An antibody binding this face of the copper resistance protein CopC, from a Gammaproteobacteria bacterium, has a mixed surface to cover. Its strands and loops place an arginine, a glutamine and several glutamates among methionines and other nonpolar side chains. Burying the nonpolar parts also takes water away from their polar neighbours, which then need new partners.

CopC sequence: MKSKSFLRFPAVLATLIVSLAAYAHTPLKTSSPAADSTVAQASAIEVEFNGPVRLVRLQVMQGEVEIPTEFSMNPEPVAAYRIDAPDIPAGKITVEWAAIGADGHTLTDTFSFTVDPNAAATAGN

Starting antibody Fv: VH: EVQLVESGGGLVQPGRSLRLSCAASGFTFSSNNMHWVRQAPGKGLEWVSGISSGGSSTDYADSVKGRFTISRDNAKNSLYLQMNSLRAEDTALYYCAKTPNTLSSSYRGLDYWGQGTLVTVSS VL: DIQMTQSPSSLSASVGDRVTITCRASQSILRFLNWFQHKPGKAPKLLIYGASRLQSGVPSRFSGSGSGTDFTLTISSLQPEDFATYYCQQDLSQLPGTFGQGTKLEIK

Co-folded model of the target and the binder:
């Protein structure tokens, strides 16, 4: 006896995940030193973005005093930057940055951290 | 002491090309970003193009993109602007200008300017 | 991309007056704004960089203020040599871009 099975068409579930997040204000994922942190010393600024960007400005300040850095523009977009700054003093430090995102827009923000030579060291492991 | 001397301006017909030069002296040319800024008759200042100290990054105003090319020769302390497909609206006094030394400051004010070279595009 | 709008377009003032000129950016440019003075027949002259830093050799009657999108150039007591056109310029990237349209300062 012939059995007829009706073919079930697999519904192609087009899961449209539209991430229309308006990240025009801050694409920065992490930094070292971390924003609003206290560290015993710092000799570099590391910044990581949510995707490749062209970092076009990074300025390190204590109040109105510019702290020298070894920042130079990288012609290729990358997601992570390390900028050496061996002369970061104790006190509140503000980093001002600008980047050109993948969409061609310029993004700007600042973050701050504190250098306190008496900060407790983090025990390893 | 610091000198920037533009040359190569003149009268040209629309659609022709012209090459501007800027000779620099009195500072370490290879450590400064360089720019061209123009002023059309009766108009304001218009940034035209800029080039990084090493020459690896360039940028252009939309009004000249695809027609003008900025370049530099750090061995000759010279900045150039190749201007192709010239239009009447490119008529202006063209200035060469520099930033401070990029190794000593992150600020990018145009702290020295040349006297300018006049470009007239007339049909 | 970043538009710079100056206000006013022109201004009449007398010697000794306090003069204020404003500049607005279409997005935040942090502190990366310059002010220039330009007189006919002369090269433009840098007055203020980093929004508020006075360029060497510029008289202390000139001052700049602001950050983000709104900036001000102030001349505290106008002198005869200050009649000129004034421009703001953003330099947020290391290849400075746009100027404002200018503010012409004339003798009343």

All structures and binding effects here are computed estimates, and none has been tested experimentally. Numbering runs sequentially along each chain. Antibody residues are marked heavy-chain or light-chain, and all others belong to CopC.

## Round 1

Heavy-chain p.Arg108Pro replaces an arginine that only grazes CopC Arg57. Light-chain p.Asp91Ser replaces an aspartate that holds Arg57 through a salt bridge and a backbone hydrogen bond.

Predicted binding is reduced, so the starting design remains the running best. The proline has no lasting contact, and the serine keeps only the backbone bond. Either the lost charge pair or a stiffer CDR-H3 could be responsible.

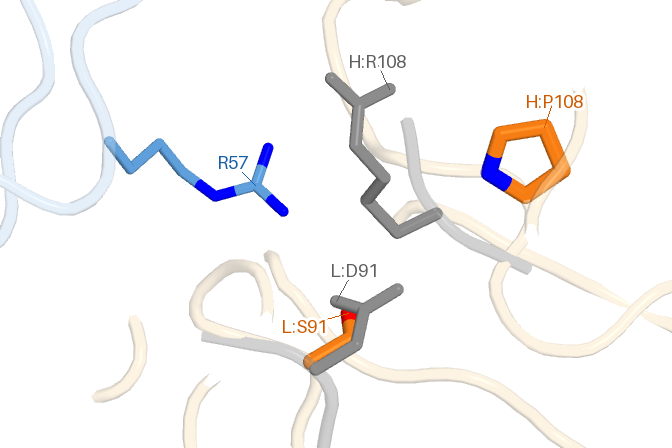
Light-chain p.Asp91Ser and heavy-chain p.Arg108Pro beside CopC Arg57, with old side chains in gray, new ones in orange and target residues in blue. Only one of the repeated predictions is pictured each time, with dashes for its possible hydrogen bonds; the text counts only contacts that most of the models share.

## Round 2

The light-chain edits are p.Phe32Trp, at a ring lying against Arg57 and Gln59, and p.Arg53Phe, at an arginine hydrogen-bonded to the Glu64 backbone.

This is a better predicted binder, and both edits carry forward. The tryptophan keeps the old packing, extends over Glu96, Trp97 and Ala98, and hydrogen-bonds to Gln59, while the phenylalanine rests against Glu64. Broader aromatic coverage probably outweighs the polar contacts lost, including a salt bridge from light-chain Arg31 to Glu64.

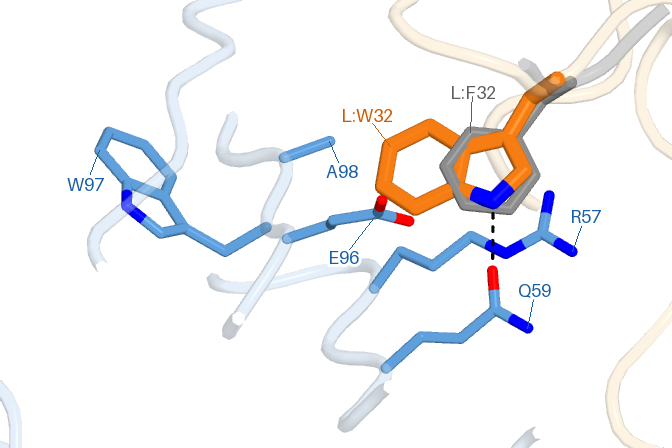
Light-chain p.Phe32Trp with CopC Arg57, Gln59, Glu96, Trp97 and Ala98.

## Round 3

In CDR-L3, light-chain p.Ser93Asn and p.Gln94Pro replace residues that touch Val56 and Met73, respectively.

Predicted binding is essentially unchanged, and neither edit is kept. The asparagine still meets Val56, while the proline lets go of Met73, suggesting that the glutamine's contact contributes little here.

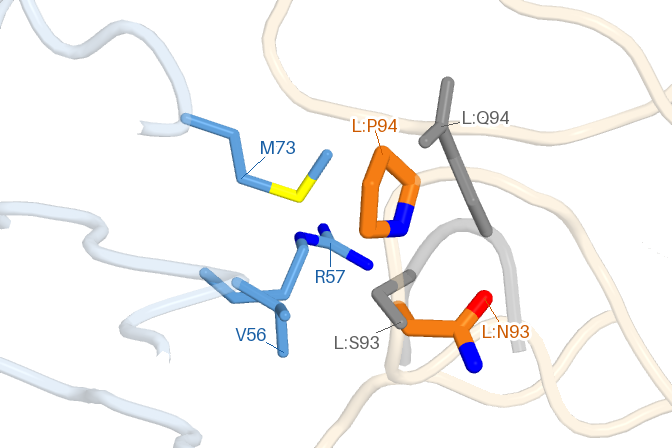
Light-chain p.Ser93Asn and p.Gln94Pro near CopC Val56, Arg57 and Met73.

## Round 4

Heavy-chain p.Tyr107Met changes a ring that sits against Gln59, and light-chain p.Ser93Lys changes the serine beside Val56.

The pair is predicted to be very harmful. The lysine reaches Val56 and Ile100, but the methionine finds no stable partner, and the heavy-chain Ser106 backbone loses its bond to Arg57. Removing the ring may unsettle CDR-H3, though the lysine's bulk and charge could also contribute.

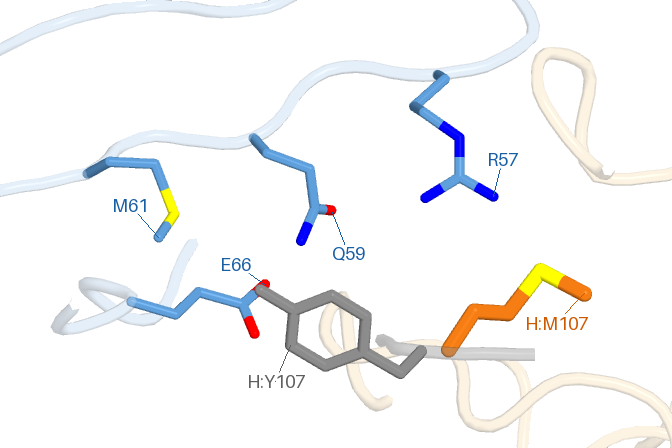
Heavy-chain p.Tyr107Met with CopC Arg57, Gln59, Met61 and Glu66.

## Round 5

Heavy-chain p.Tyr107Leu replaces the same ring on Gln59, while light-chain p.Phe53Tyr adds a hydroxyl to the ring on Glu64.

The variant is a poorer predicted binder. The leucine still touches Gln59 and the new tyrosine bonds to the Glu64 backbone, but heavy-chain Arg108 loses contacts with Val56 and Arg57. A branched side chain may support CDR-H3 less well than a flat ring.

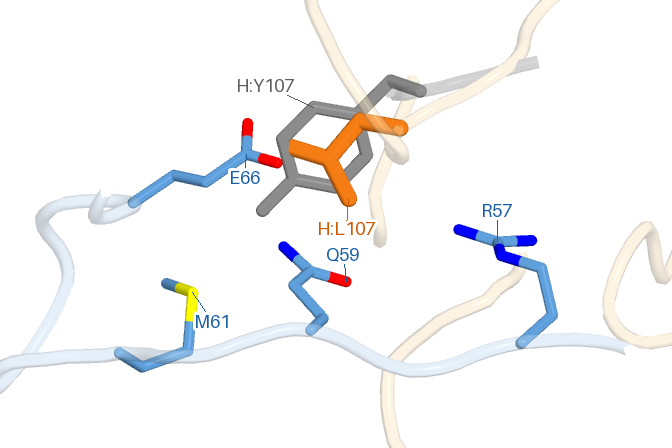
Heavy-chain p.Tyr107Leu with CopC Arg57, Gln59, Met61 and Glu66.

## Round 6

Heavy-chain p.Tyr107Asn again changes the ring on Gln59. Heavy-chain p.Arg108Thr removes an arginine that, in the running best, bonds to the Val56 backbone and lies against the similarly charged Arg57.

Together they reduce predicted binding. The threonine hydrogen-bonds to Arg57, but the asparagine makes no persistent contact. The lost packing seems to cost more than any relief from charge repulsion returns.

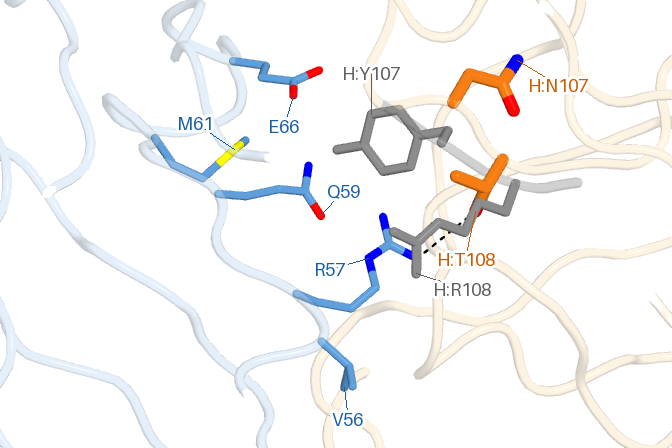
Heavy-chain p.Tyr107Asn and p.Arg108Thr with CopC Val56, Arg57, Gln59, Met61 and Glu66.

## Round 7

Heavy-chain p.Tyr107Trp and p.Arg108Thr replace the same tyrosine on Gln59 and the same arginine beside Val56 and Arg57.

Predicted binding is improved, making this the running best. The tryptophan spans Gln59 and Met61 and hydrogen-bonds to Glu66, while the threonine only brushes Arg57. The heavy-chain Ser106 backbone also regains a bond to Glu66. Since round 6 has the same threonine, the advantage over that variant belongs to the tryptophan, probably because indole combines a broad face with a hydrogen-bond donor.

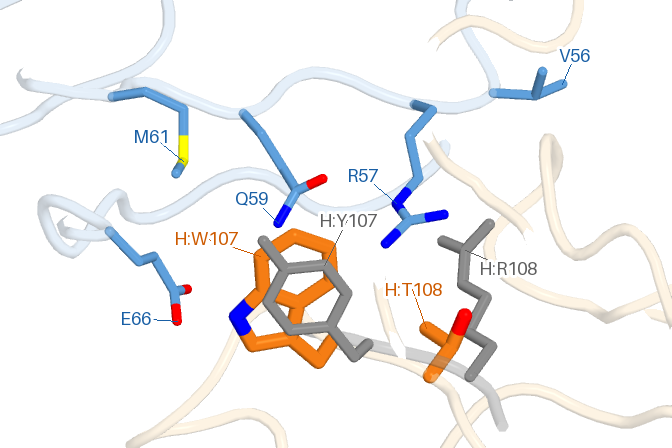
Heavy-chain p.Tyr107Trp and p.Arg108Thr with CopC Val56, Arg57, Gln59, Met61 and Glu66.

## Round 8

Light-chain p.Leu30Asp changes a leucine lying across CopC Glu96, Thr108 and Thr110. Light-chain p.Asp91Trp changes the aspartate paired with Arg57.

The result is a far poorer predicted binder. It cannot be placed reliably on CopC, so its contacts are unknown. Plausibly, the new aspartate repels Glu96, or the tryptophan crowds Arg57.

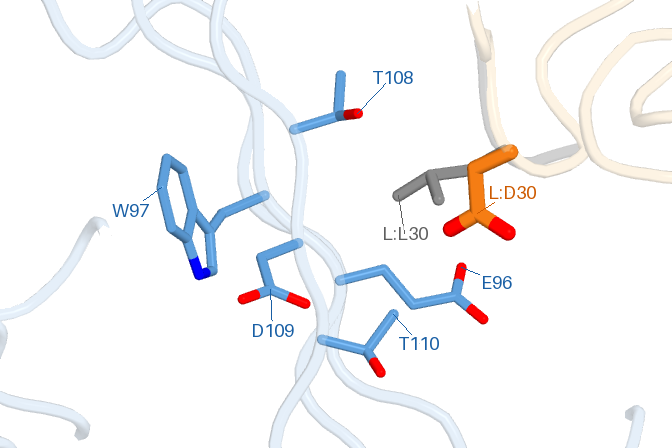
Light-chain p.Leu30Asp, laid onto the earlier design's pose, near CopC Glu96, Thr108 and Thr110.

## Round 9

Heavy-chain p.Ser57Ile enlarges a CDR-H2 residue that scarcely reaches Met73. Light-chain p.Trp32Tyr replaces the indole that bonds to Gln59 and covers it along with Arg57, Glu96, Trp97 and Ala98.

The pair is predicted to be helpful and joins the running best. The isoleucine lies along Met73, Asn74 and Pro75. The tyrosine gives up Trp97 and Ala98 but hydrogen-bonds to both Gln59 and Glu96. Arg57 loses its salt bridge to light-chain Asp91 while gaining bonds to heavy-chain Thr108 and the light-chain Leu92 backbone. The benefit may come from the added loop packing, the well-placed hydroxyl, or both.

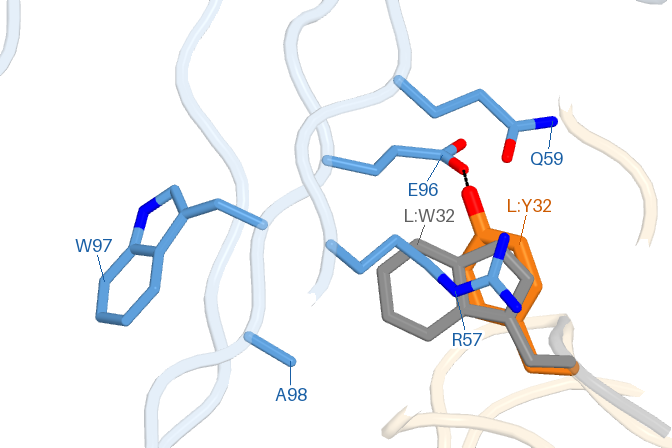
Light-chain p.Trp32Tyr with CopC Arg57, Gln59, Glu96, Trp97 and Ala98.

## Round 10

Heavy-chain p.Ser106Thr adds a methyl to a serine that touches Gln59, bonds to Arg57 and Glu66 through its backbone, and offers its hydroxyl to Glu66. Light-chain p.Ser52Tyr alters a residue with no regular partner on CopC.

Predicted binding is reduced. The threonine retains the serine's contacts and adds a bond to Gln59, while the tyrosine stays unengaged, so these contacts do not explain the decline. Light-chain Arg31 loses its packing against Met61 and Glu96, which suggests an indirect effect.

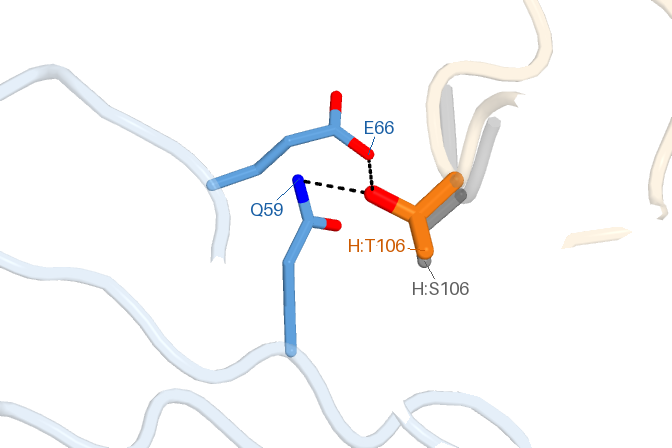
Heavy-chain p.Ser106Thr beside CopC Gln59 and Glu66.

## Round 11

Light-chain p.Phe53Met replaces the ring on Glu64. Light-chain p.Leu92Arg replaces a leucine that covers CopC Ala98, Thr106 and Thr108 while its backbone bonds to Arg57.

These edits are predicted to be severely harmful. No dependable arrangement of the complex emerges, leaving no contacts to inspect. One possibility is that a long, charged arginine fits badly on the small, uncharged patch under the leucine.

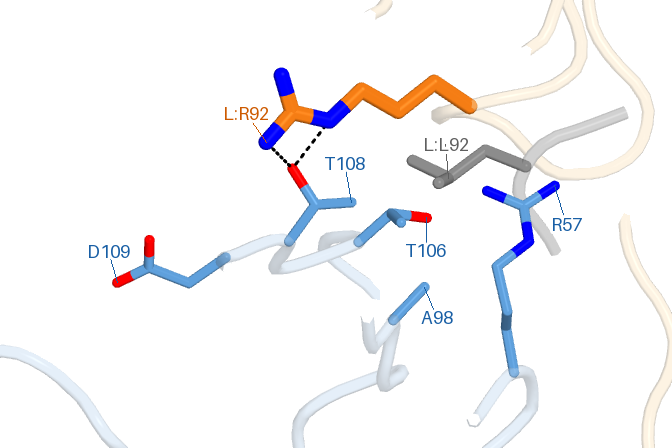
Light-chain p.Leu92Arg with CopC Arg57, Ala98, Thr106, Thr108 and Asp109.

## Round 12

Light-chain p.Phe53Arg and p.Leu92Glu revisit the ring on Glu64 and the leucine on the Ala98 patch.

Predicted binding is greatly reduced, even though the arginine forms a salt bridge with Glu64 and bonds to its backbone. The glutamate keeps the backbone bond to Arg57, touches both threonines and bonds to CopC Thr108, but leaves Ala98. Partly burying a carboxylate where leucine sat probably costs more than the new bonds repay.

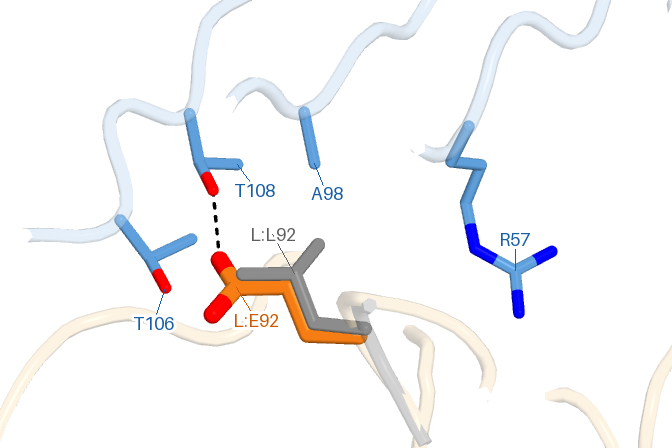
Light-chain p.Leu92Glu with CopC Arg57, Ala98, Thr106 and Thr108.

## Round 13

Heavy-chain p.Ser106Glu changes the serine bonded to Arg57 and Glu66, and light-chain p.Tyr32His changes the tyrosine bonded to Gln59 and Glu96.

A poorer predicted binder results. The new glutamate lies against Glu66 without bonding to it, and the histidine keeps Arg57 and Gln59 but loses Glu96. Repulsion between the acids and the smaller ring's shorter reach are both plausible causes.

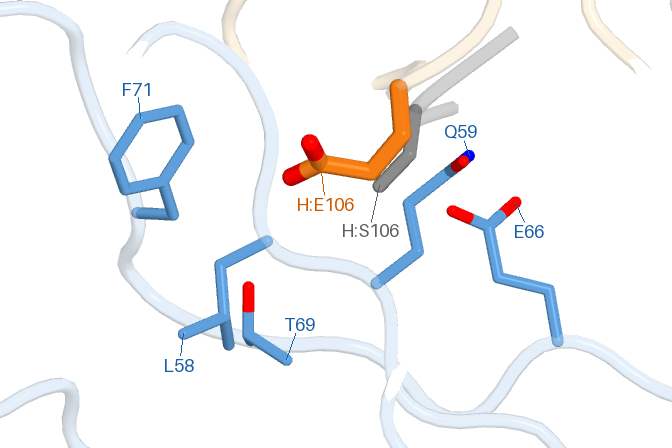
Heavy-chain p.Ser106Glu among CopC Leu58, Gln59, Glu66, Thr69 and Phe71.

## Round 14

Heavy-chain p.Ser105Thr and p.Ser106Leu enlarge adjacent serines, the first just skimming Glu66 and the second linking Arg57, Gln59 and Glu66.

Predicted binding is sharply reduced. The threonine gains bonds to Gln59 and Glu66, but the leucine contacts only Glu66, and heavy-chain Trp107 slips off Met61. The leucine's bulk and lack of a hydroxyl probably shift the loop.

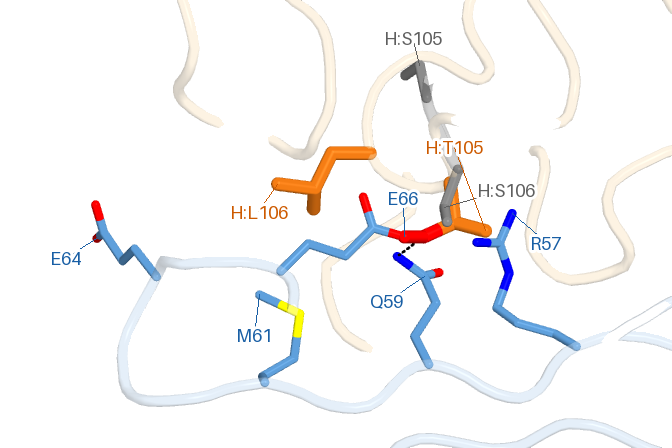
Heavy-chain p.Ser105Thr and p.Ser106Leu, with the old binder laid onto the new pose, near CopC Arg57, Gln59, Met61 and Glu66.

## Round 15

Heavy-chain p.Ser52Gln lengthens a residue that has no consistent contact, and light-chain p.Ser93Pro replaces the serine on Val56.

This is a much poorer predicted binder. The glutamine makes only glancing contact with Met73, as does the proline with Val56, Met73 and Ile100. Elsewhere, packing contacts with Asn74, Met61 and Glu96 are lost. Proline may reshape CDR-L3 and tilt the interface, although its effect is not isolated.

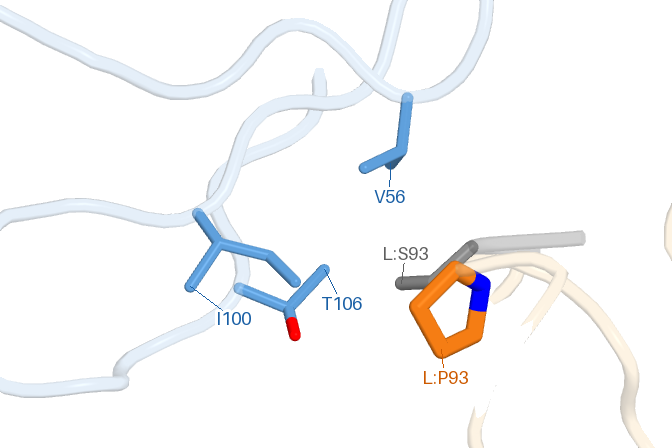
Light-chain p.Ser93Pro with CopC Val56, Ile100 and Thr106.

## Round 16

Heavy-chain p.Ser56Val alters a serine at the fringe of Pro75. Heavy-chain p.Trp107Lys replaces the indole that covers Gln59 and Met61 and bonds to Glu66.

The combination is predicted to be very harmful. The valine settles against Pro75, but the lysine hardly engages Glu66, and heavy-chain Ser106 loses its Arg57 bond and Gln59 packing. A complementary charge appears to be a poor substitute for the ring's surface.

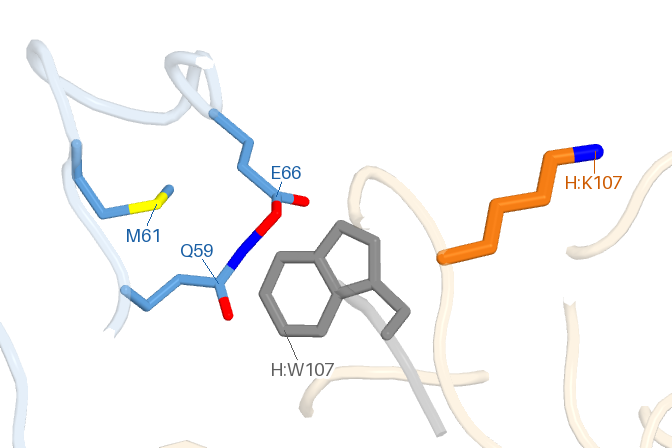
Heavy-chain p.Trp107Lys beside CopC Gln59, Met61 and Glu66.

## Round 17

Heavy-chain p.Trp107Lys, at the ring contacting Gln59, Met61 and Glu66, now accompanies light-chain p.Leu92His, at the leucine on the Ala98 patch.

Predicted binding is reduced by a wide margin, and the model gives no trustworthy placement on CopC. Losing hydrophobic packing from both chains at once is a likely explanation.

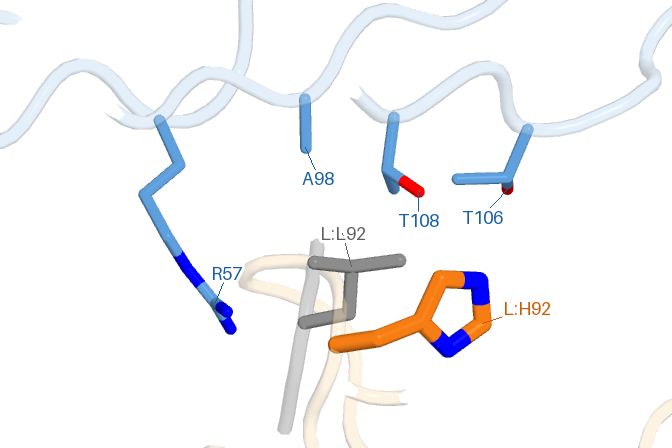
Light-chain p.Leu92His with CopC Arg57, Ala98, Thr106 and Thr108.

## The overall best design

The design from round 9 is a far better predicted binder than the start, and its interface is modelled with confidence. It carries heavy-chain p.Ser57Ile, p.Tyr107Trp and p.Arg108Thr, with light-chain p.Phe32Tyr (by way of tryptophan) and p.Arg53Phe.

Final sequence: VH: EVQLVESGGGLVQPGRSLRLSCAASGFTFSSNNMHWVRQAPGKGLEWVSGISSGGSITDYADSVKGRFTISRDNAKNSLYLQMNSLRAEDTALYYCAKTPNTLSSSWTGLDYWGQGTLVTVSS VL: DIQMTQSPSSLSASVGDRVTITCRASQSILRYLNWFQHKPGKAPKLLIYGASFLQSGVPSRFSGSGSGTDFTLTISSLQPEDFATYYCQQDLSQLPGTFGQGTKLEIK

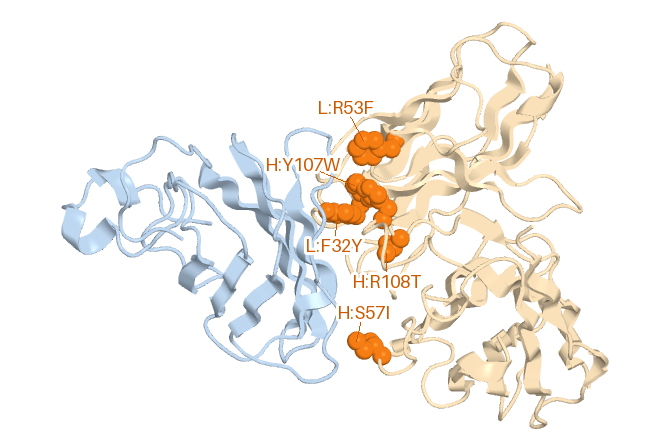
The whole final complex, with CopC in pale blue, the antibody in pale orange and side chains that differ from the start as orange spheres.

## What CopC wants from a binder

The predictions favor aromatic rings that also donate hydrogen bonds around Gln59: heavy-chain Trp107 reaching Met61 and Glu66, and light-chain Tyr32 reaching Glu96. They favor small polar residues nearby, with heavy-chain Ser106 linking Arg57 to Glu66 and neutral heavy-chain Thr108 beside Arg57. That arginine is held largely by antibody backbone, including light-chain Asp91 and Leu92, and a salt bridge to it appears dispensable.

Around this centre, the favored side chains are hydrophobic: light-chain Leu92 on the Ala98 patch, light-chain Leu30 on the neighbouring threonines, light-chain Phe53 against Glu64, and heavy-chain Ile57 along the Met73 loop.

Because the edits come in pairs, most individual preferences remain inferences. With that limit, the predictions favor avoiding nonaromatic residues at heavy-chain 107, anything larger than serine at heavy-chain 106, charged or polar replacements for light-chain Leu30 and Leu92, and lysine or proline at light-chain 93.